Interviewer: The target is a bacterial phasin family protein: MAEQEKPKEEKTRRDNFWESMGKTFHTAATGAQRYTRLVQKKIDLATTQRKIPAVHGELGKLIDDLHAQGETRFLENTEVVELLGKLDHLRQTVATIEKEMEEVKKKESANPEDASTH

The starting binder is a nanobody, numbered sequentially along its chain: QVQLQESGGGLVQAGGSLRLSCAVSGITASTYHIYWYRQAPGKQRELVAIILPSGFTLYADSAKGRFTISRDNTKNTVYLQMDNLKPEDTAVYYCNAVRKSDKYWGQGTQVTVSS

Predicted complex (target, then binder):
Amino acid sequence: MAEQEKPKEEKTRRDNFWESMGKTFHTAATGAQRYTRLVQKKIDLATTQRKIPAVHGELGKLIDDLHAQGETRFLENTEVVELLGKLDHLRQTVATIEKEMEEVKKKESANPEDASTH
Amino acid sequence: QVQLQESGGGLVQAGGSLRLSCAVSGITASTYHIYWYRQAPGKQRELVAIILPSGFTLYADSAKGRFTISRDNTKNTVYLQMDNLKPEDTAVYYCNAVRKSDKYWGQGTQVTVSS
């Protein structure tokens, strides 16, 4: 799989790997699993955060168009309110993802043997 | 066939509370934007609160911290809880359901707040 962000194996680590393969296999798999969860959550976070400027752009264009039409009561326009609701939802999603990432980090700290096999 | 019927208005002393209801029939309220508006004598109708299908809510500055809009989907009814009422809240309160070009209005319920 994509290895861009994973720590690379070094030649000095191969000696330990060969000698401990049976016992460290479970721990290494658990560590890789936790790493994959954090990467997925970082991708989800970035994806969600990118949508916020897009919605800001939609809102700005809509406000500009409405103002050009002489409208001043923006909150009575359902499209304006829908975009505000979408922003609120995106911000809540960001907060949820950030909380989930903190929970993963807490489990890593609570089980250092799972997170760091020597 | 669509009907929005407000109820729960009345006379209340300043500082008191009222709960307005907007009973909706003929449409599913949870798929519409539901607005509460009010209109005092001699004034233009003004927005009070909004609830979206998503559950997102918005309040006019005059309502923030005192009013709460909510929806009970099992009763197809939207509520406006009004606390710490002031004489300037005296108005006819209307609910309004909007989705795309569909707009439906209730007949209104009178709220009178005595000092």

Designer: All the structures and outcomes here are computed predictions, untested by experiment.

Interviewer: Consider Tyr35Ile in the binder's CDR1, where the tyrosine rests against target Thr78. Does it raise, lower, or preserve binding?

Designer: It lowers predicted binding sharply. The mutant has no reliable placement on the target, so I can only infer that a short, branched side chain cannot cover the tyrosine's reach. The starting design remains the incumbent.

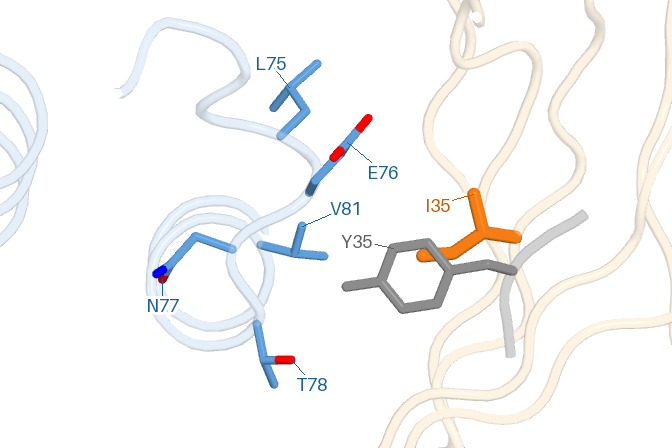
Tyr35Ile, with the old side chain gray, the new one orange, and target residues including Glu76 and Thr78 blue. Throughout, dashed lines are the polar contacts of just the one model drawn; the text counts only contacts that most of the models share.

Interviewer: In CDR2, Phe56 lies across target Leu84, Gly85 and Asp88. Could Phe56Leu cost the binder some of its grip?

Designer: Yes, the predicted grip loosens greatly, and no convincing complex emerges. Glycine leaves an open patch on a helix, which a flat ring probably covers better than leucine does.

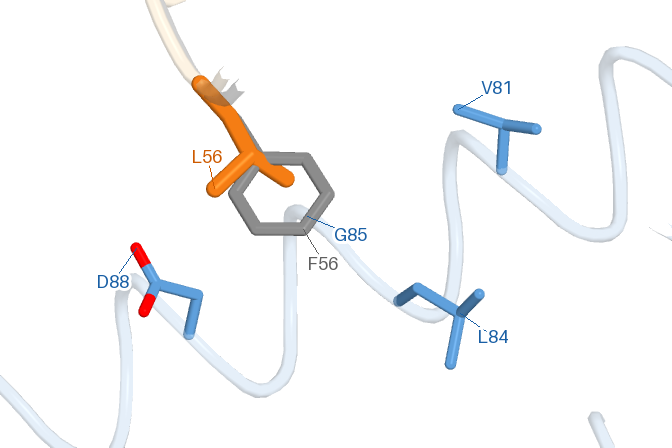
Phe56Leu, laid onto the earlier design's pose, beside target Leu84, Gly85 and Asp88.

Interviewer: Back at the binder tyrosine that touches target Thr78, should Tyr35Leu go into the affinity-maturation round?

Designer: No; it is predicted to undermine binding badly, leaving no dependable pose. Moving the branch point is no help, which suggests this position needs length or a polar tip, both missing from leucine and isoleucine.

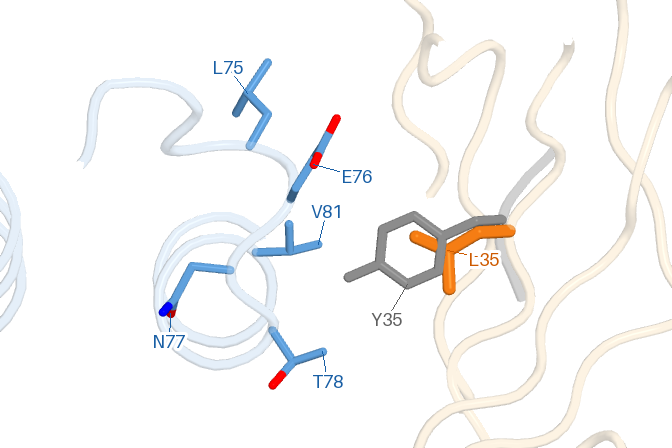
Tyr35Leu beside target Leu75, Glu76 and Thr78.

Interviewer: Leu52 in CDR2 contacts target Val81 and Glu82. Does Leu52Phe sacrifice binding strength?

Designer: Yes, a great deal of predicted strength is lost. There is no trustworthy pose to inspect, but a rigid ring may be too bulky this close to the target helix.

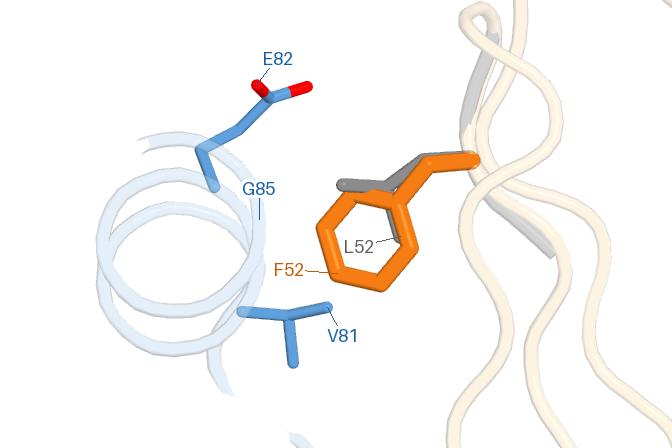
Leu52Phe, laid onto the earlier design's pose, near target Val81, Glu82 and Gly85.

Interviewer: Leu52Met puts a flexible chain at that same spot by target Val81 and Glu82. Does binding rise, fall or hold?

Designer: It falls in the prediction, though less than with phenylalanine. Methionine keeps those contacts and reaches target Gly85, while binder Tyr35 gains contact with target Glu76. Added contacts don't explain a loss; perhaps the longer chain is awkward to accommodate.

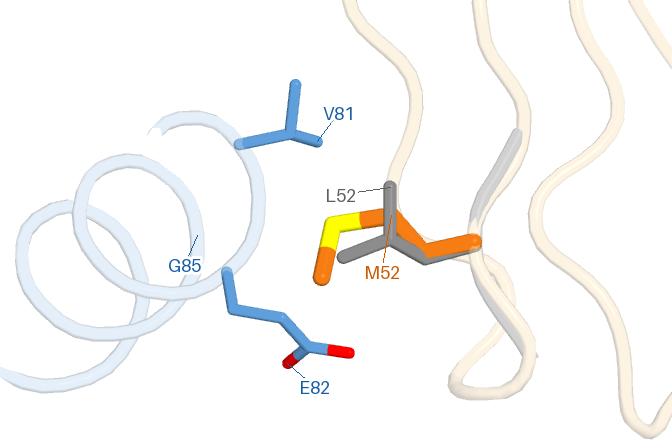
Leu52Met, with the old binder laid onto the new pose, near target Val81, Glu82 and Gly85.

Interviewer: In CDR3, Val98 leans on target Thr78. Could Val98Asn loosen the grip?

Designer: No, the modelled grip stays about as before. Asparagine, similar in size, still meets Thr78. Binder Tyr35 gains a hydrogen bond to the backbone of target Leu75, while binder Gln44 loses its bond to target Arg73, possibly an even trade. The incumbent keeps valine.

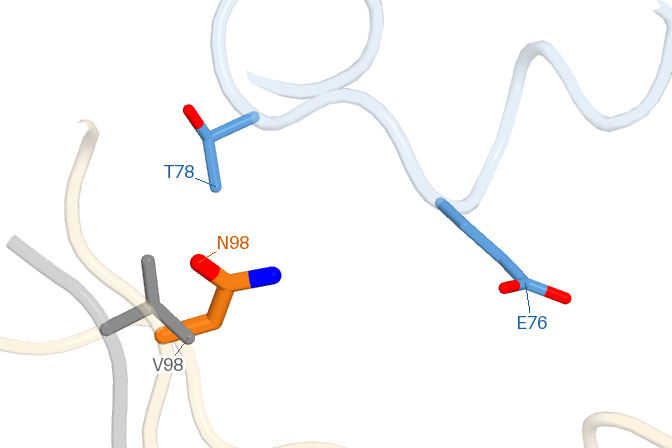
Val98Asn beside target Glu76 and Thr78.

Interviewer: His33 in CDR1 sits against target Thr78, Val81 and Glu82, and hydrogen-bonds to that glutamate. Should His33Glu go into affinity maturation?

Designer: No; it is expected to damage binding severely, and the mutant finds no credible docking. It likely replaces a hydrogen-bond donor with a negative charge that repels target Glu82.

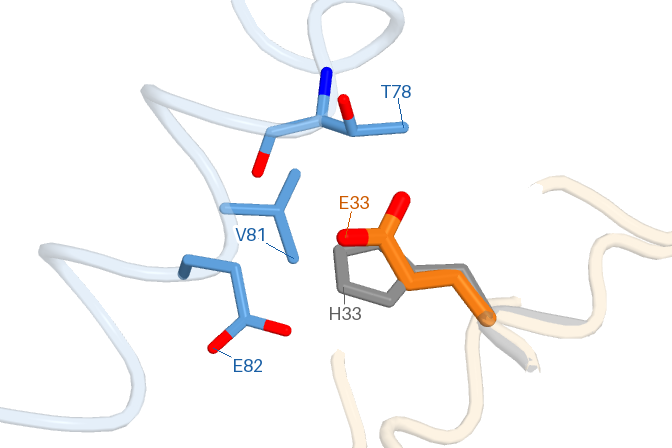
His33Glu, laid onto the earlier design's pose, facing target Thr78, Val81 and Glu82.

Interviewer: Phe56Asn swaps the ring over target Leu84, Gly85 and Asp88 for a small amide. Does that sacrifice strength?

Designer: Yes, predicted strength drops. Asparagine only grazes target Gly85 and His89, so lost surface coverage is a plausible cause. Binder Tyr37 and Gln44 also lose their holds on target Glu76 and Arg73. However, binder Leu58 reaches target Leu84 and binder Tyr35 bonds to the target's Leu75 backbone, perhaps making this milder than Phe56Leu.

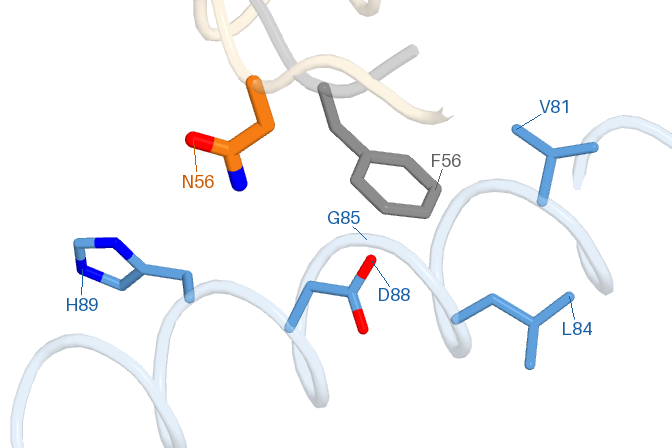
Phe56Asn near target Leu84, Gly85, Asp88 and His89.

Interviewer: Consider Leu58Gln in CDR2, where the leucine touches target Val81. What happens to binding?

Designer: Computed binding goes down. Glutamine meets target Leu75 instead, binder Leu47 picks up target Glu76, and binder Val98 leaves target Thr78. The greasy Val81 probably prefers a hydrophobic neighbor, so leucine stays.

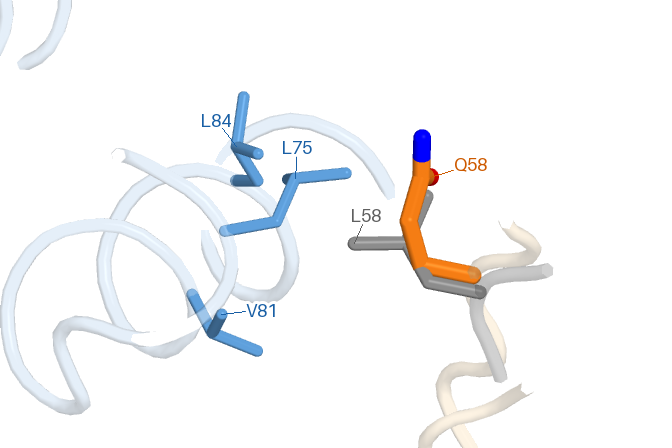
Leu58Gln among target Leu75, Val81 and Leu84.

Interviewer: Could Tyr35Arg, replacing the ring against target Thr78 with a charged chain, cost some grip?

Designer: No, the predicted grip tightens. Arginine lies against target Glu76 and hydrogen-bonds to its backbone, and the binder's framework Tyr37 gains a hydrogen bond to the same residue. A long chain with a donor tip seems to supply what leucine and isoleucine cannot. This mutant becomes the incumbent.

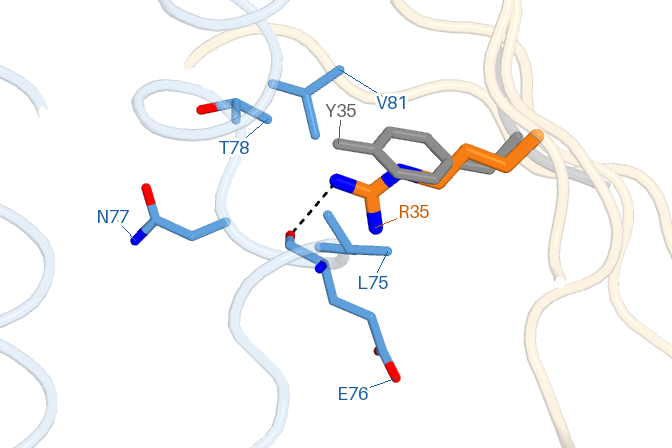
Tyr35Arg beside target Glu76, Asn77 and Thr78.

Interviewer: Binder His33 now touches target Thr78 and Glu82, still hydrogen-bonding to the latter. Should His33Phe join the maturation round?

Designer: No; it seems to undermine modelled binding heavily. Phenylalanine contacts target Thr78, Val81 and Glu82, but the hydrogen bond is gone, the binder shifts, and its Arg35 no longer nestles against target Glu76. A ring alone apparently cannot replace histidine's polar interaction.

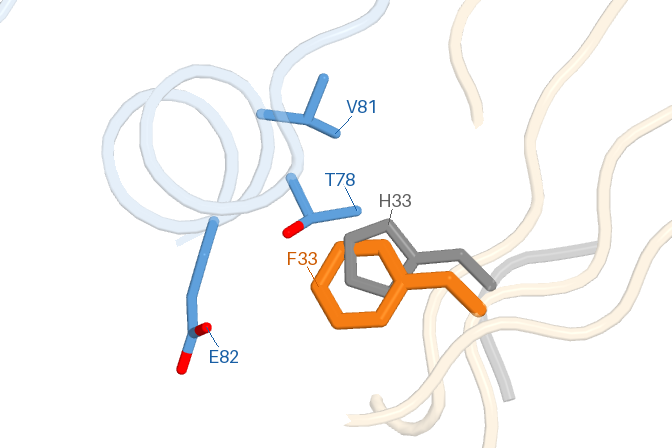
His33Phe facing target Thr78, Val81 and Glu82.

Interviewer: The incumbent's Phe56 covers target Val81, Leu84, Gly85 and Asp88. Does Phe56His sacrifice binding strength?

Designer: Yes, the predicted sacrifice is large, with no well-defined bound arrangement. Histidine is flat too, but smaller and more polar, which may suit this largely nonpolar patch poorly.

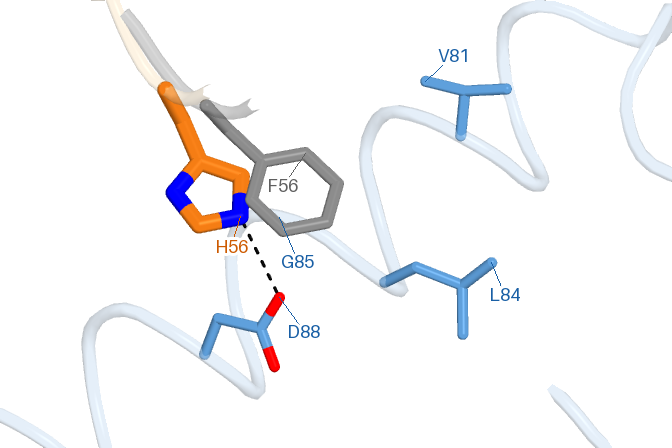
Phe56His beside target Val81, Leu84, Gly85 and Asp88.

Interviewer: Consider Ile50Val, which trims a CDR2 residue resting on target Val81. Does it raise, lower, or preserve binding?

Designer: It roughly preserves predicted binding. Valine only brushes Val81, but binder His33 now reaches it, and binder Leu47 settles against target Glu76 as Arg35 loses its packing there. Neighbors seem able to compensate for the missing carbon. The incumbent retains isoleucine.

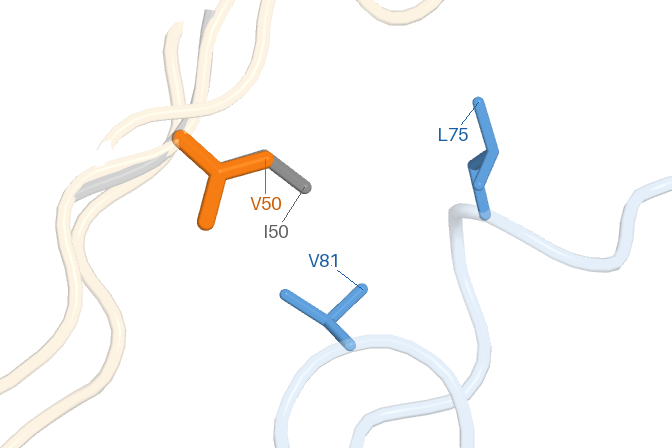
Ile50Val near target Leu75 and Val81.

Interviewer: Leu52Ala removes most of the side chain touching target Val81 and Glu82. Could that cost some grip?

Designer: No, the computed grip tightens. Alanine hardly reaches Val81, and the binder repositions: its His33 gains contact with Val81, while its Arg35 and Leu47 lose packing against target Glu76 and Leu75, respectively. Those contacts don't readily explain the gain. Since phenylalanine and methionine both fare worse than leucine, a small residue may let the binder seat more comfortably. The new incumbent carries Tyr35Arg and Leu52Ala.

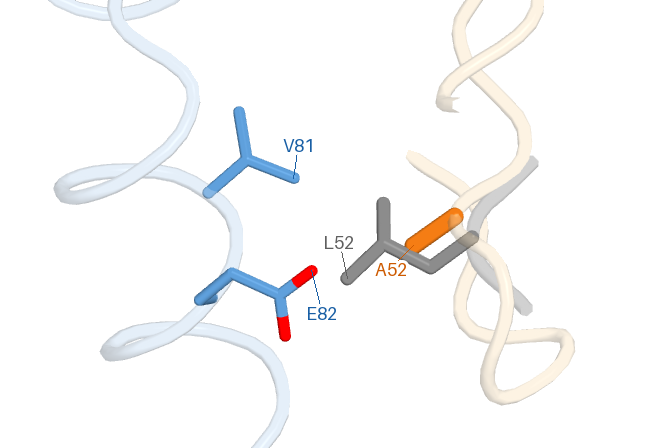
Leu52Ala beside target Val81 and Glu82.

Interviewer: Binder Leu58 still rests on target Val81. Should Leu58Arg go forward?

Designer: No; predicted binding suffers greatly, and no clear pose results. As with glutamine, a polar group probably makes a poor partner for valine, and charge and bulk may worsen the mismatch.

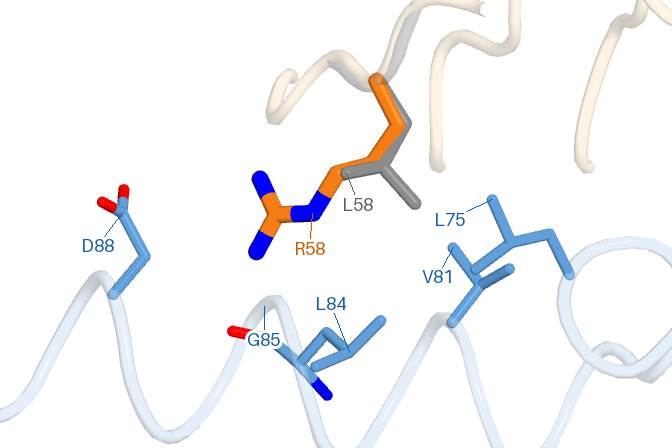
Leu58Arg, laid onto the earlier design's pose, near target Leu75, Val81 and Leu84.

Interviewer: With Arg35 and Ala52 in the binder, Phe56 still spans target Val81, Leu84, Gly85 and Asp88. Does Phe56Leu sacrifice strength in this setting?

Designer: Yes, modelled strength again falls steeply. Leucine keeps target Leu84 and Gly85 but misses Val81 and Asp88, and a new contact between binder Ile50 and target Leu75 doesn't make up for it. The ring's breadth appears to bridge successive turns of the helix.

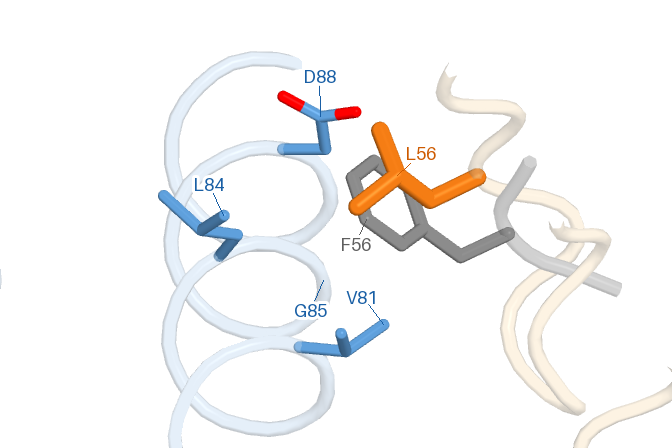
Phe56Leu facing target Val81, Leu84, Gly85 and Asp88.

Interviewer: Consider His33Leu. The histidine contacts target Thr78 and Val81 and bonds to Glu82. Which way does binding go?

Designer: Far down, by prediction. Leucine holds only Val81. Binder Tyr37 and Val98 lose packing against target Glu76 and Thr78, though Arg35 regains it at Glu76. Binder Ser54 now hydrogen-bonds to target Glu82 without rescuing the mutant, suggesting that histidine's fit matters along with its bond.

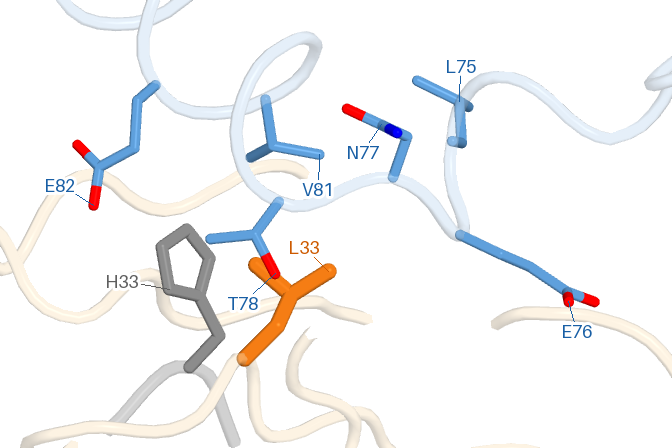
His33Leu near target Glu76, Thr78, Val81 and Glu82.

Interviewer: His33Gly deletes the side chain facing target Thr78, Val81 and Glu82. Could that weaken the grip?

Designer: Yes, the expected grip is far weaker, and the binder's placement becomes uncertain. Glycine offers no side chain for packing or bonding, and it may also make CDR1 floppier. Histidine stays.

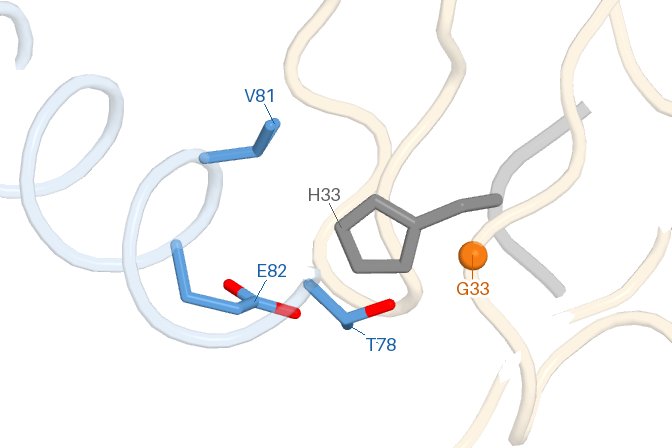
His33Gly beside target Thr78, Val81 and Glu82.

Interviewer: Which design comes out best overall?

Designer: The one with Tyr35Arg and Leu52Ala. It is predicted to bind far better than the start, although its modelled interface is only moderately certain. Its sequence is: QVQLQESGGGLVQAGGSLRLSCAVSGITASTYHIRWYRQAPGKQRELVAIIAPSGFTLYADSAKGRFTISRDNTKNTVYLQMDNLKPEDTAVYYCNAVRKSDKYWGQGTQVTVSS

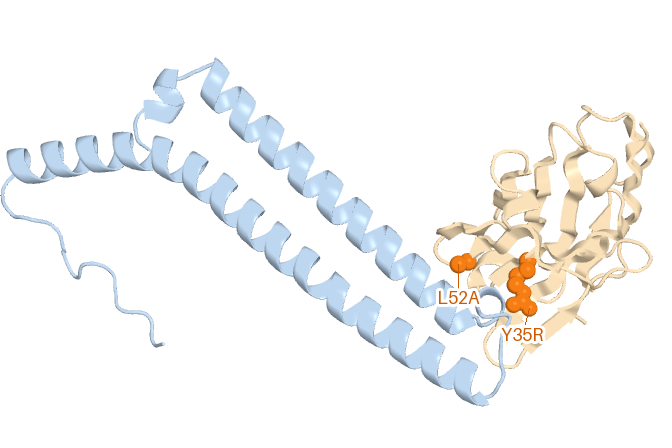
The final complex, with the target pale blue, the binder pale orange, and the Tyr35Arg and Leu52Ala side chains as orange spheres.

Interviewer: What does this target want from a binder?

Designer: The predictions favor hydrogen-bond donors facing its glutamates and hydrophobic cover along its helix. On the polar side, binder His33 combines close packing with a bond to target Glu82. Binder Arg35 reaches the backbone of target Glu76, binder Tyr37 also bonds to that residue, and binder Gln44 bonds to Arg73 in a target loop.

On the hydrophobic side, they favor the broad ring of binder Phe56 over target Val81, Leu84, Gly85 and Asp88, with binder Leu58 and Ile50 against Val81 and a small residue at binder position 52. There is some latitude, since valine at binder position 50 and asparagine at 98 each change little.

In the binder, they argue against aliphatic replacements at 35, bulk at 52, smaller or more polar residues at 56, polar or charged ones at 58, and trading His33 for an acidic or nonpolar residue.